# Redesigning a minibinder against RuvC

The target is the bacterial crossover junction endodeoxyribonuclease RuvC.

Target sequence: MRVLGIDPGSRITGYGIIEKIGNRLVHVDNGAIHTDSHREFALRLHKIYEGLSRVIEEYRPDAMAVEQVFLAHNAQSALKLGQARGAAIVAGVSAGLPVSEYTAMQVKQAVVGYGHARKEQVQQMVKSLLNLPEIAQADASDALAVAVCHANSAVMKSVLRSIR

Starting binder sequence: MKKEKKKLIKELLKGLREEAKKLKKEVEEVEKTGKVTEEVVMDFFGFAYGRKNLRQALGVPEEELEKIFKKYEKAFKKIEKILEKLIQ

Folding the sequences together gives this model.
């Protein structure tokens, strides 16, 4: 099973691709889609969509996993982040991918074992889990963490459905 | 990288000990109320992944992990049985 993880951002959207082979997680690729901060916002959304569509076409993942929007700072930043996230989701759906969503806490729990972990702890574990020579660029590393979260979530999701 | 790895292991073990303590209290509440919350489910699987990753990705010996988390083992077995029955 090949998973495409997404760390949405209006200026930088991170992506990470892993493959689950039995109980092993294998790194496939990672990167970021950079948008020009001076461009119209609609064109930045289009660039996210277009860039992720190319990644999906190249790597042919089986699923997309996306981090949910964090609303801690201000409403306008949260709205722009939500729009960037929407562009990423539409790219996945347009390519026929199932799309799953995860909170920051769920991602941290799935990677390091507890939801209040520091981002640096998550990044270091991602490096070790995927046998990377160094920690990936922050947005790409966060996207890889989302992919790891998805790859390991099947049993937990089955239990959660049983209690809903 | 050996020094950095040992520091990471120490920090993760501290976080996992805190999570094990929280999970034990959550299991006691489940026994009292009979209700399994989504938080309990996520905490249990999160802890299980964190422990597994310490062993598999960071090379912490299983017998060391067993020693560290021994006092929580009864609670872990209880909640594990409860969750297994939910998905049968």

Every structure and every effect on binding described here is a computed prediction, and none has been measured.

## Step 1: E19->V and I87->L

Predicted affinity for E19->V with I87->L: essentially unaltered. On binder helix 1, valine rests against target Y114 as the glutamate does, so that contact seems not to need a charge. On helix 3, leucine keeps the contact with target V159 and adds S158. Elsewhere, the hydrogen bond from binder D43 to target Q109 disappears. The starting design remains the parent sequence.

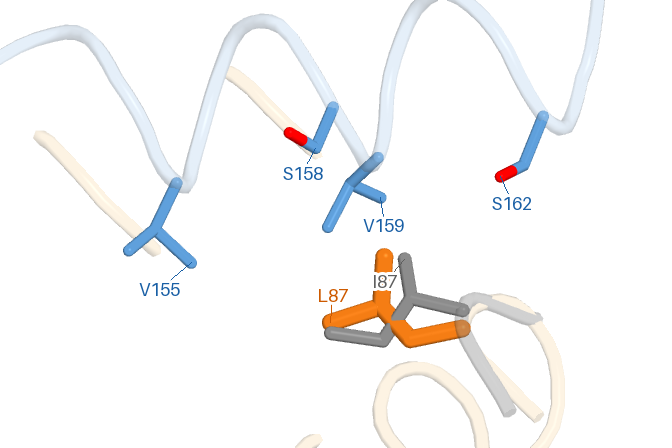
I87->L near target S158 and V159, with the old side chain gray, the new one orange and target residues blue. These views use one predicted model apiece and draw its polar contacts as dashes; the discussion ignores those that don't recur across predictions.

## Step 2: E38->R and L86->M

Here's my read on E38->R with L86->M: probably no real difference in modelled affinity. Reversing the charge on helix 2 removes the salt bridge to target R164, though arginine still lies against target L160. Position 86 trades a backbone hydrogen bond to target S162 for contact with I163. The salt bridge looks dispensable, unless the methionine compensates. Neither replacement is kept.

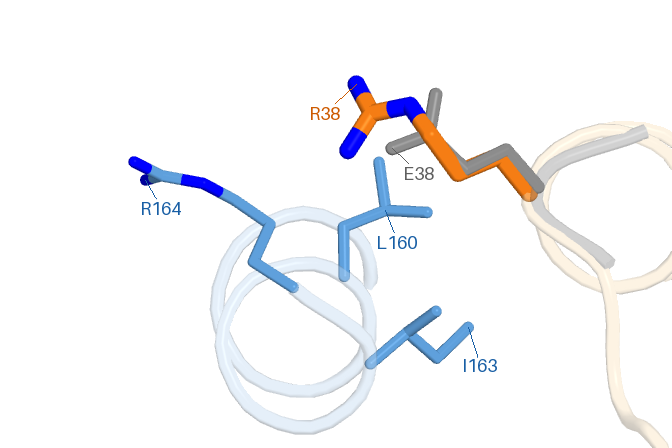
E38->R beside target L160, I163 and R164.

## Step 3: G46->S and G50->L

The predicted interaction between the target and the G46->S, G50->L variant suffers badly. Both helix 2 glycines lie just within reach of the target loop at G113. Serine adds hydrogen bonds to target Q109 and the G113 backbone, and leucine presses against G113, but binder L12, L16 and E19 all lose contacts along target V112 to Y114. I suspect the added bulk holds helix 1 off this stretch. The parent sequence stands.

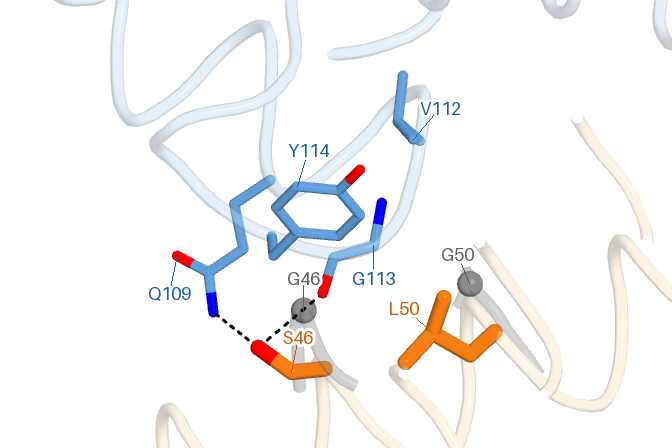
G46->S and G50->L with target Q109, V112, G113 and Y114.

## Step 4: V41->A and L58->S

Computed affinity for V41->A with L58->S: severely compromised. Binder V41 sits against target V159 and L160, and binder L58 against target M125; the smaller side chains only graze these patches. New hydrogen bonds elsewhere do not make up the difference. Lost hydrophobic burial at both ends of helix 2 is the likely cost, and both replacements are dropped.

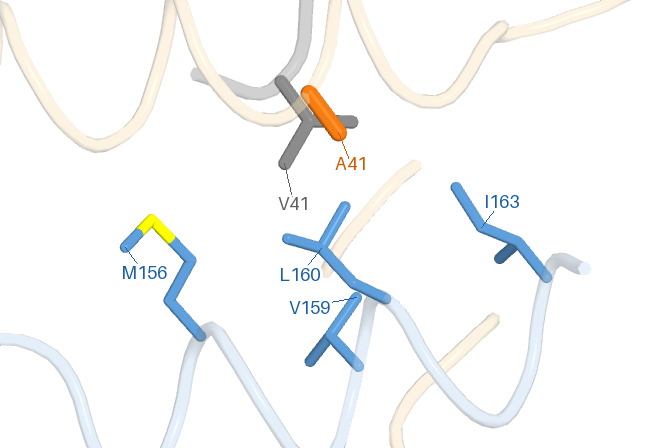
V41->A among target M156, V159, L160 and I163.

## Step 5: L12->Q and F47->R

My read on L12->Q with F47->R is a probable loss in predicted affinity. Binder L12 leans on target V112 and Y114, whereas glutamine hydrogen-bonds to the V112 backbone and Q121 and meets M125. Those bonds may not repay stripping water from an amide. Position 47 hardly reaches the target either way, but arginine there could disturb the binder's own packing. The parent sequence is unchanged.

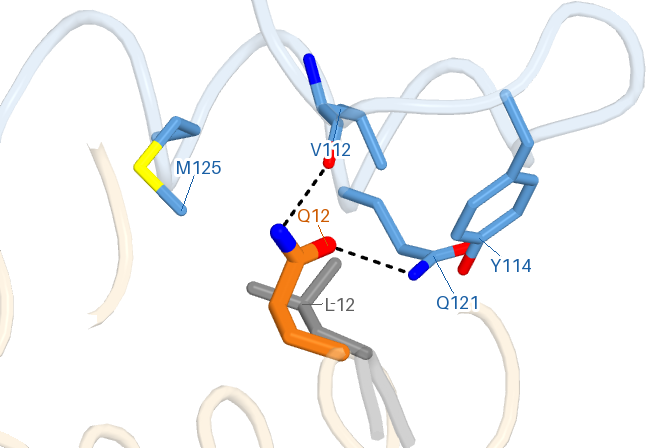
L12->Q with target V112, Y114, Q121 and M125.

## Step 6: G15->K and V36->W

With G15->K and V36->W, the modelled interaction suffers heavily. Both turn glancing contacts into fuller ones, lysine on helix 1 with target Y114 and tryptophan in a binder loop with target I163. Meanwhile binder E38 loses its packing against target I163 and R164. Crowding at either site is plausible, and neither replacement goes forward.

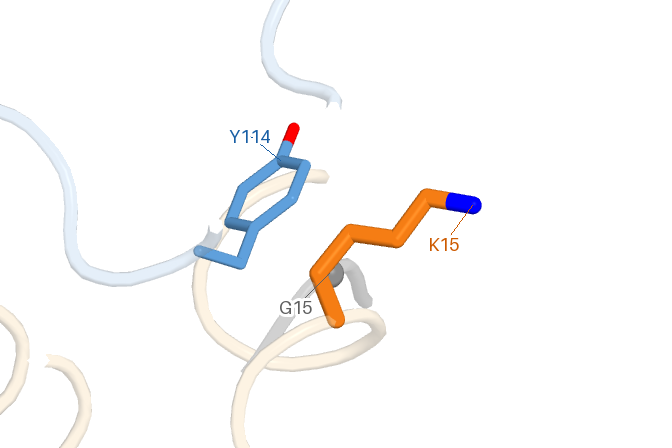
G15->K next to target Y114.

## Step 7: L8->I and E19->I

Expected affinity for L8->I with E19->I: compromised. Position 8 still meets target Q124, position 19 still meets target Y114, and some packing is even gained elsewhere, so the contacts don't explain the result. Beta-branched residues are less comfortable in helices, which might matter for helix 1. The parent sequence stays.

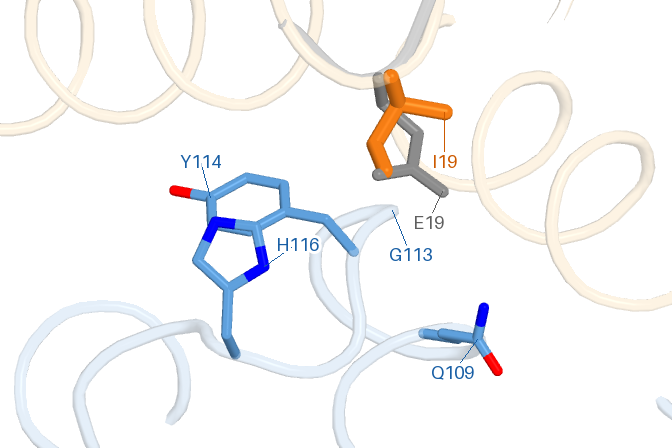
E19->I near target Q109, G113, Y114 and H116.

## Step 8: E19->M and V41->N

Here's my read on E19->M with V41->N: probably a large loss in computed affinity. Methionine preserves the contact with target Y114. Asparagine hydrogen-bonds to the backbone of target M156 and still touches V159, but gives up L160. A polar amide in that greasy patch is my main suspect, in line with step 4, although neither step isolates position 41. The pair is discarded.

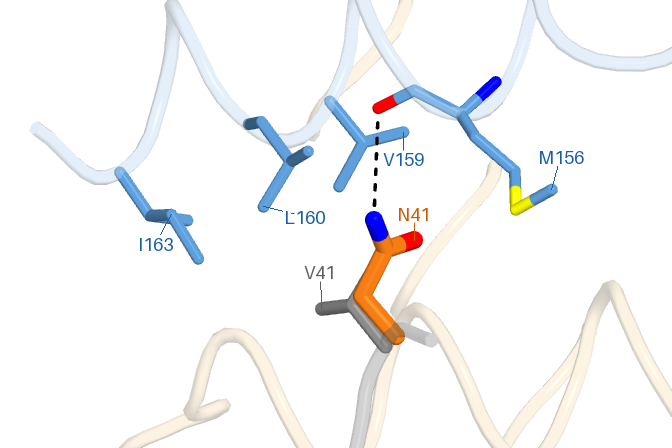
V41->N facing target M156, V159, L160 and I163.

## Step 9: L12->V and M42->Y

The predicted interaction between the target and the L12->V, M42->Y variant benefits. On helix 2, M42 contacts only target M156. Tyrosine keeps that contact, extends to L160 and Q106, and hydrogen-bonds to Q106, so a ring with a polar tip seems suited to this edge of the hydrophobic patch. Valine at 12 eases away from target V112 and Y114, while binder E11 gains a hydrogen bond to target Q121. I can't divide the credit, and both replacements enter the parent sequence.

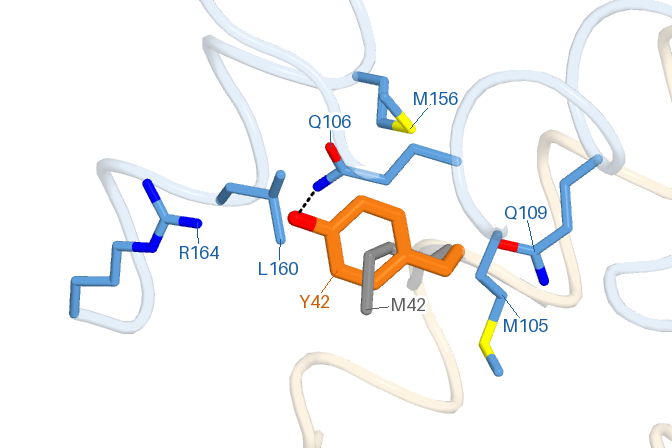
M42->Y with target Q106, Q109, M156 and L160.

## Step 10: V12->Y and A57->S

Modelled affinity for V12->Y with A57->S: compromised. Tyrosine engages target V112, Q121 and M125 more fully than valine, with hydrogen bonds to the target backbone, but binder E11 loses its bond to Q121. The ring may be too large here. Serine on helix 2 keeps alanine's contacts with target S128 and L129, while bringing a hydroxyl near that leucine. Neither is retained.

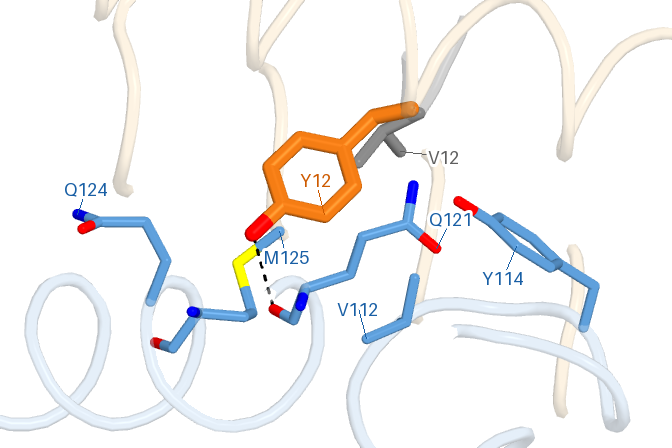
V12->Y among target V112, Y114, Q121 and M125.

## Step 11: F45->I and N53->R

I read F45->I with N53->R as a probable loss in predicted affinity. On helix 2, the F45 ring spans target V155, M156 and V159, and isoleucine falls short of V159. Arginine retains the contacts of N53 with target V111, M125 and L129 and adds a hydrogen bond to the A110 backbone, but it puts a charge beside nonpolar side chains. Either could be costly, and the parent sequence holds.

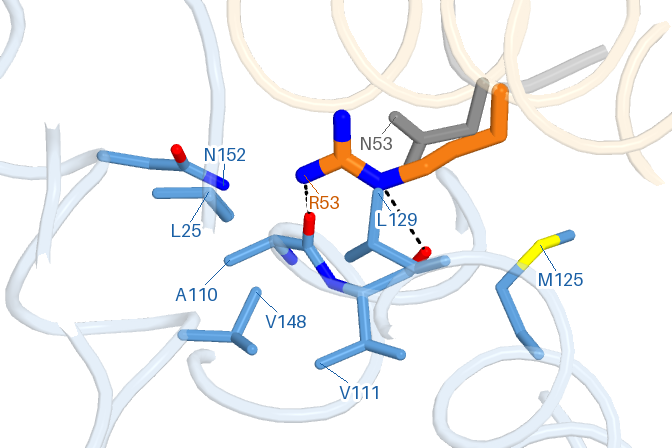
N53->R with target A110, V111, M125 and L129.

## Step 12: F45->E and L58->M

The computed interaction suffers greatly with F45->E and L58->M. Methionine maintains the leucine's contact with target M125. Glutamate keeps only target M156, leaving V155 and V159, and a carboxylate on this hydrophobic helix face seems the likelier source of the damage. Both replacements are set aside.

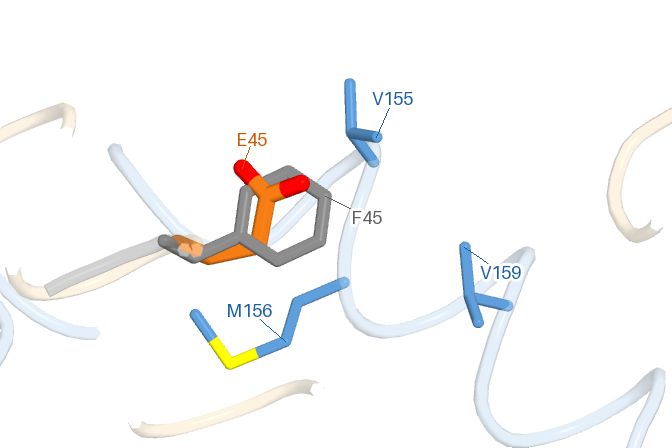
F45->E opposite target V155, M156 and V159.

## Step 13: T37->Y and Y49->T

Predicted affinity for T37->Y with Y49->T: about the same. Loop position 37 only brushes target I163 with either side chain. On helix 2, Y49 lies against target A110 and N152 and hydrogen-bonds to the N152 backbone. Threonine surrenders nearly all of this, which suggests the tyrosine contributes less than its contacts imply. The parent sequence does not change.

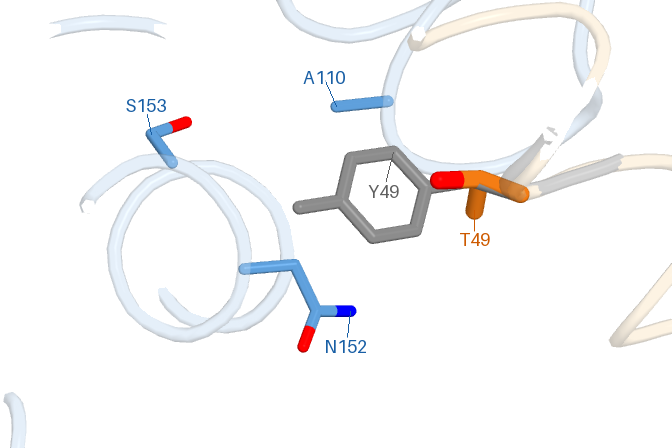
Y49->T near target A110, N152 and S153.

## Step 14: E18->Q and I87->Q

Here's my read on E18->Q with I87->Q: probably no real difference in expected affinity. Position 18 on helix 1 stays at the fringe of target H116. Glutamine at 87 keeps target V159 and lets go of S158. Both sites look peripheral and tolerant, and neither replacement is adopted.

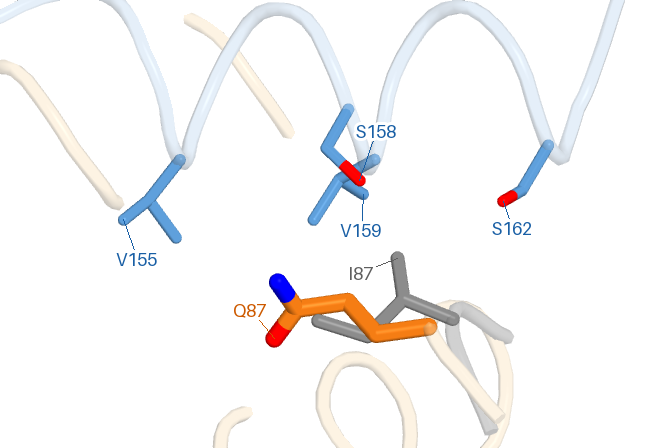
I87->Q beside target V155, S158, V159 and S162.

## Step 15: G15->M and N53->I

The modelled interaction between the target and the G15->M, N53->I variant suffers sharply. Isoleucine touches target V111 and M125 but cannot supply asparagine's hydrogen bond to the V111 backbone. Methionine settles against target Y114, while binder L16 loses target G113 and binder D43 loses its bond to target Q109. As in steps 3 and 6, filling a glycine site may crowd the target loop, though the missing asparagine could matter as much. The parent sequence stands.

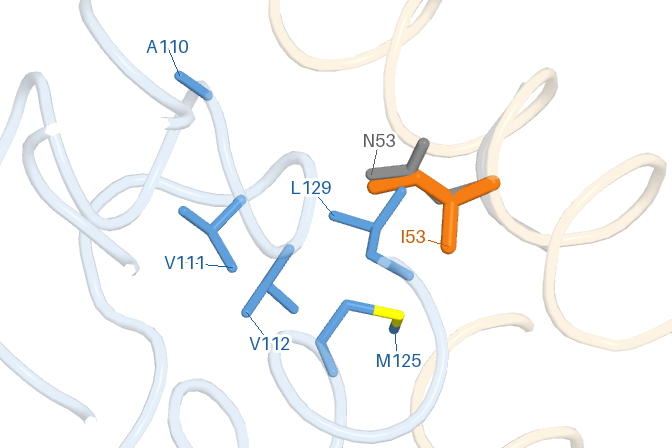
N53->I with target V111, M125 and L129.

## Step 16: V36->A and L83->Y

Computed affinity for V36->A with L83->Y: essentially unaltered. Alanine loosens the contact that V36 makes with target I163 in the parent sequence, and tyrosine on helix 3 meets target V159 as leucine does. There appears to be room for a ring at 83. The pair is not carried forward.

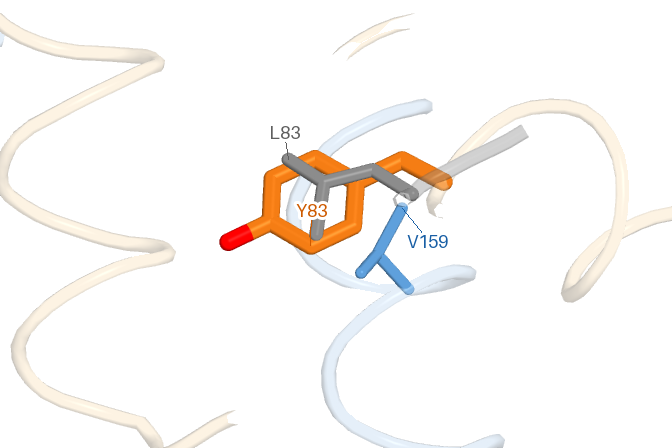
L83->Y next to target V159.

## Step 17: Y49->Q and L83->F

My read on Y49->Q with L83->F is a probable gain in predicted affinity. Glutamine stays against target N152 but gives up the backbone hydrogen bond and target A110. Phenylalanine keeps target V159, and binder L86 loses its backbone bond to target S162. The contacts don't account for the gain; a better fit at either site is only a guess. Both replacements join the parent sequence.

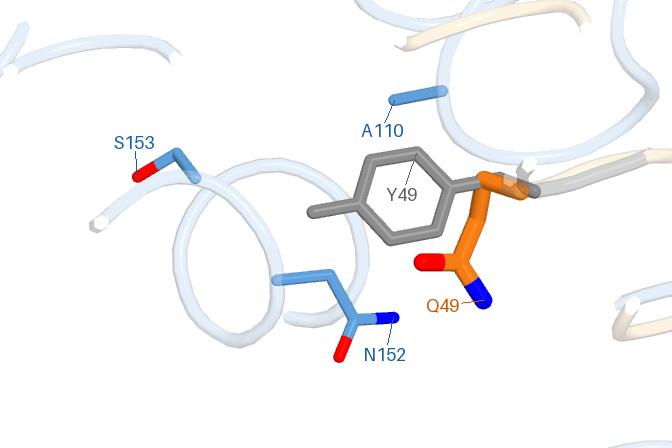
Y49->Q near target A110, N152 and S153.

## Step 18: L8->F and A57->V

With L8->F and A57->V, the predicted interaction is largely unaffected. Phenylalanine adds target M125 to the leucine's contacts with Q121 and Q124, and valine occupies alanine's place against target S128 and L129. Helix 1 gains other contacts while binder N53 loses target L129, so small effects may cancel. The parent sequence is retained.

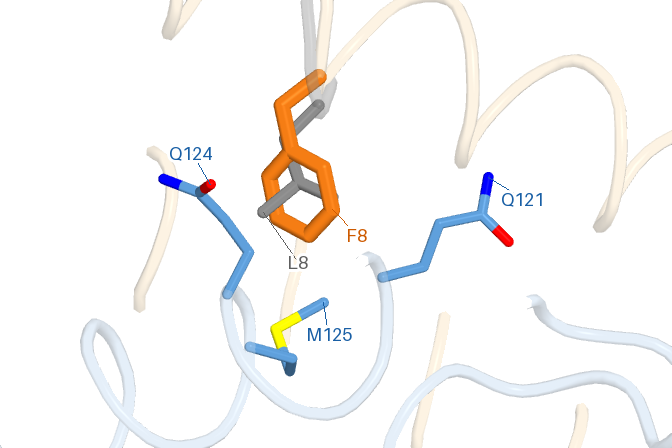
L8->F beside target Q121, Q124 and M125.

## The final design

The best design is the parent sequence from step 17: MKKEKKKLIKEVLKGLREEAKKLKKEVEEVEKTGKVTEEVVYDFFGFAQGRKNLRQALGVPEEELEKIFKKYEKAFKKIEKIFEKLIQ

It carries L12->V, M42->Y, Y49->Q and L83->F. Its predicted binding is far better than that of the start, and its interface is modelled with confidence.

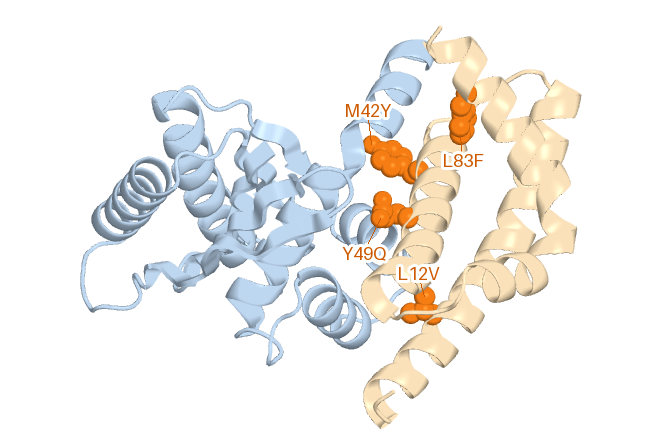
The final complex, with the target pale blue, the binder pale orange and side chains that differ from the start as orange spheres.

## What RuvC wants from a binder

Because the replacements come in pairs, preferences at single positions are inferences. The predictions favor hydrophobic cover for target V155, M156, V159 and L160, supplied by binder V41 and F45, with F83 and I87 alongside. At the edge of that patch, binder Y42 combines ring packing with a hydrogen bond to target Q106. Variants with smaller or polar side chains at 41 or 45 all fare worse.

Around target V111, V112, M125 and L129, the predictions favor a compact nonpolar residue at binder position 12, asparagine at 53 to bond with the target backbone, and nonpolar residues at 57 and 58, best represented here by alanine and leucine. Facing target G113 and Y114, they favor glycine at binder positions 15, 46 and 50, probably because it allows close approach.

Binder E11 and D43 add polar links to target R118 and Q109, respectively, although neither is tested directly. Binder positions 18, 37, 38, 86 and 87 look permissive, and 49 does not need a ring. Avoid adding bulk at those glycines or polarity to the hydrophobic patches, even when it brings a new hydrogen bond: several variants gain such bonds and are still predicted to bind less well.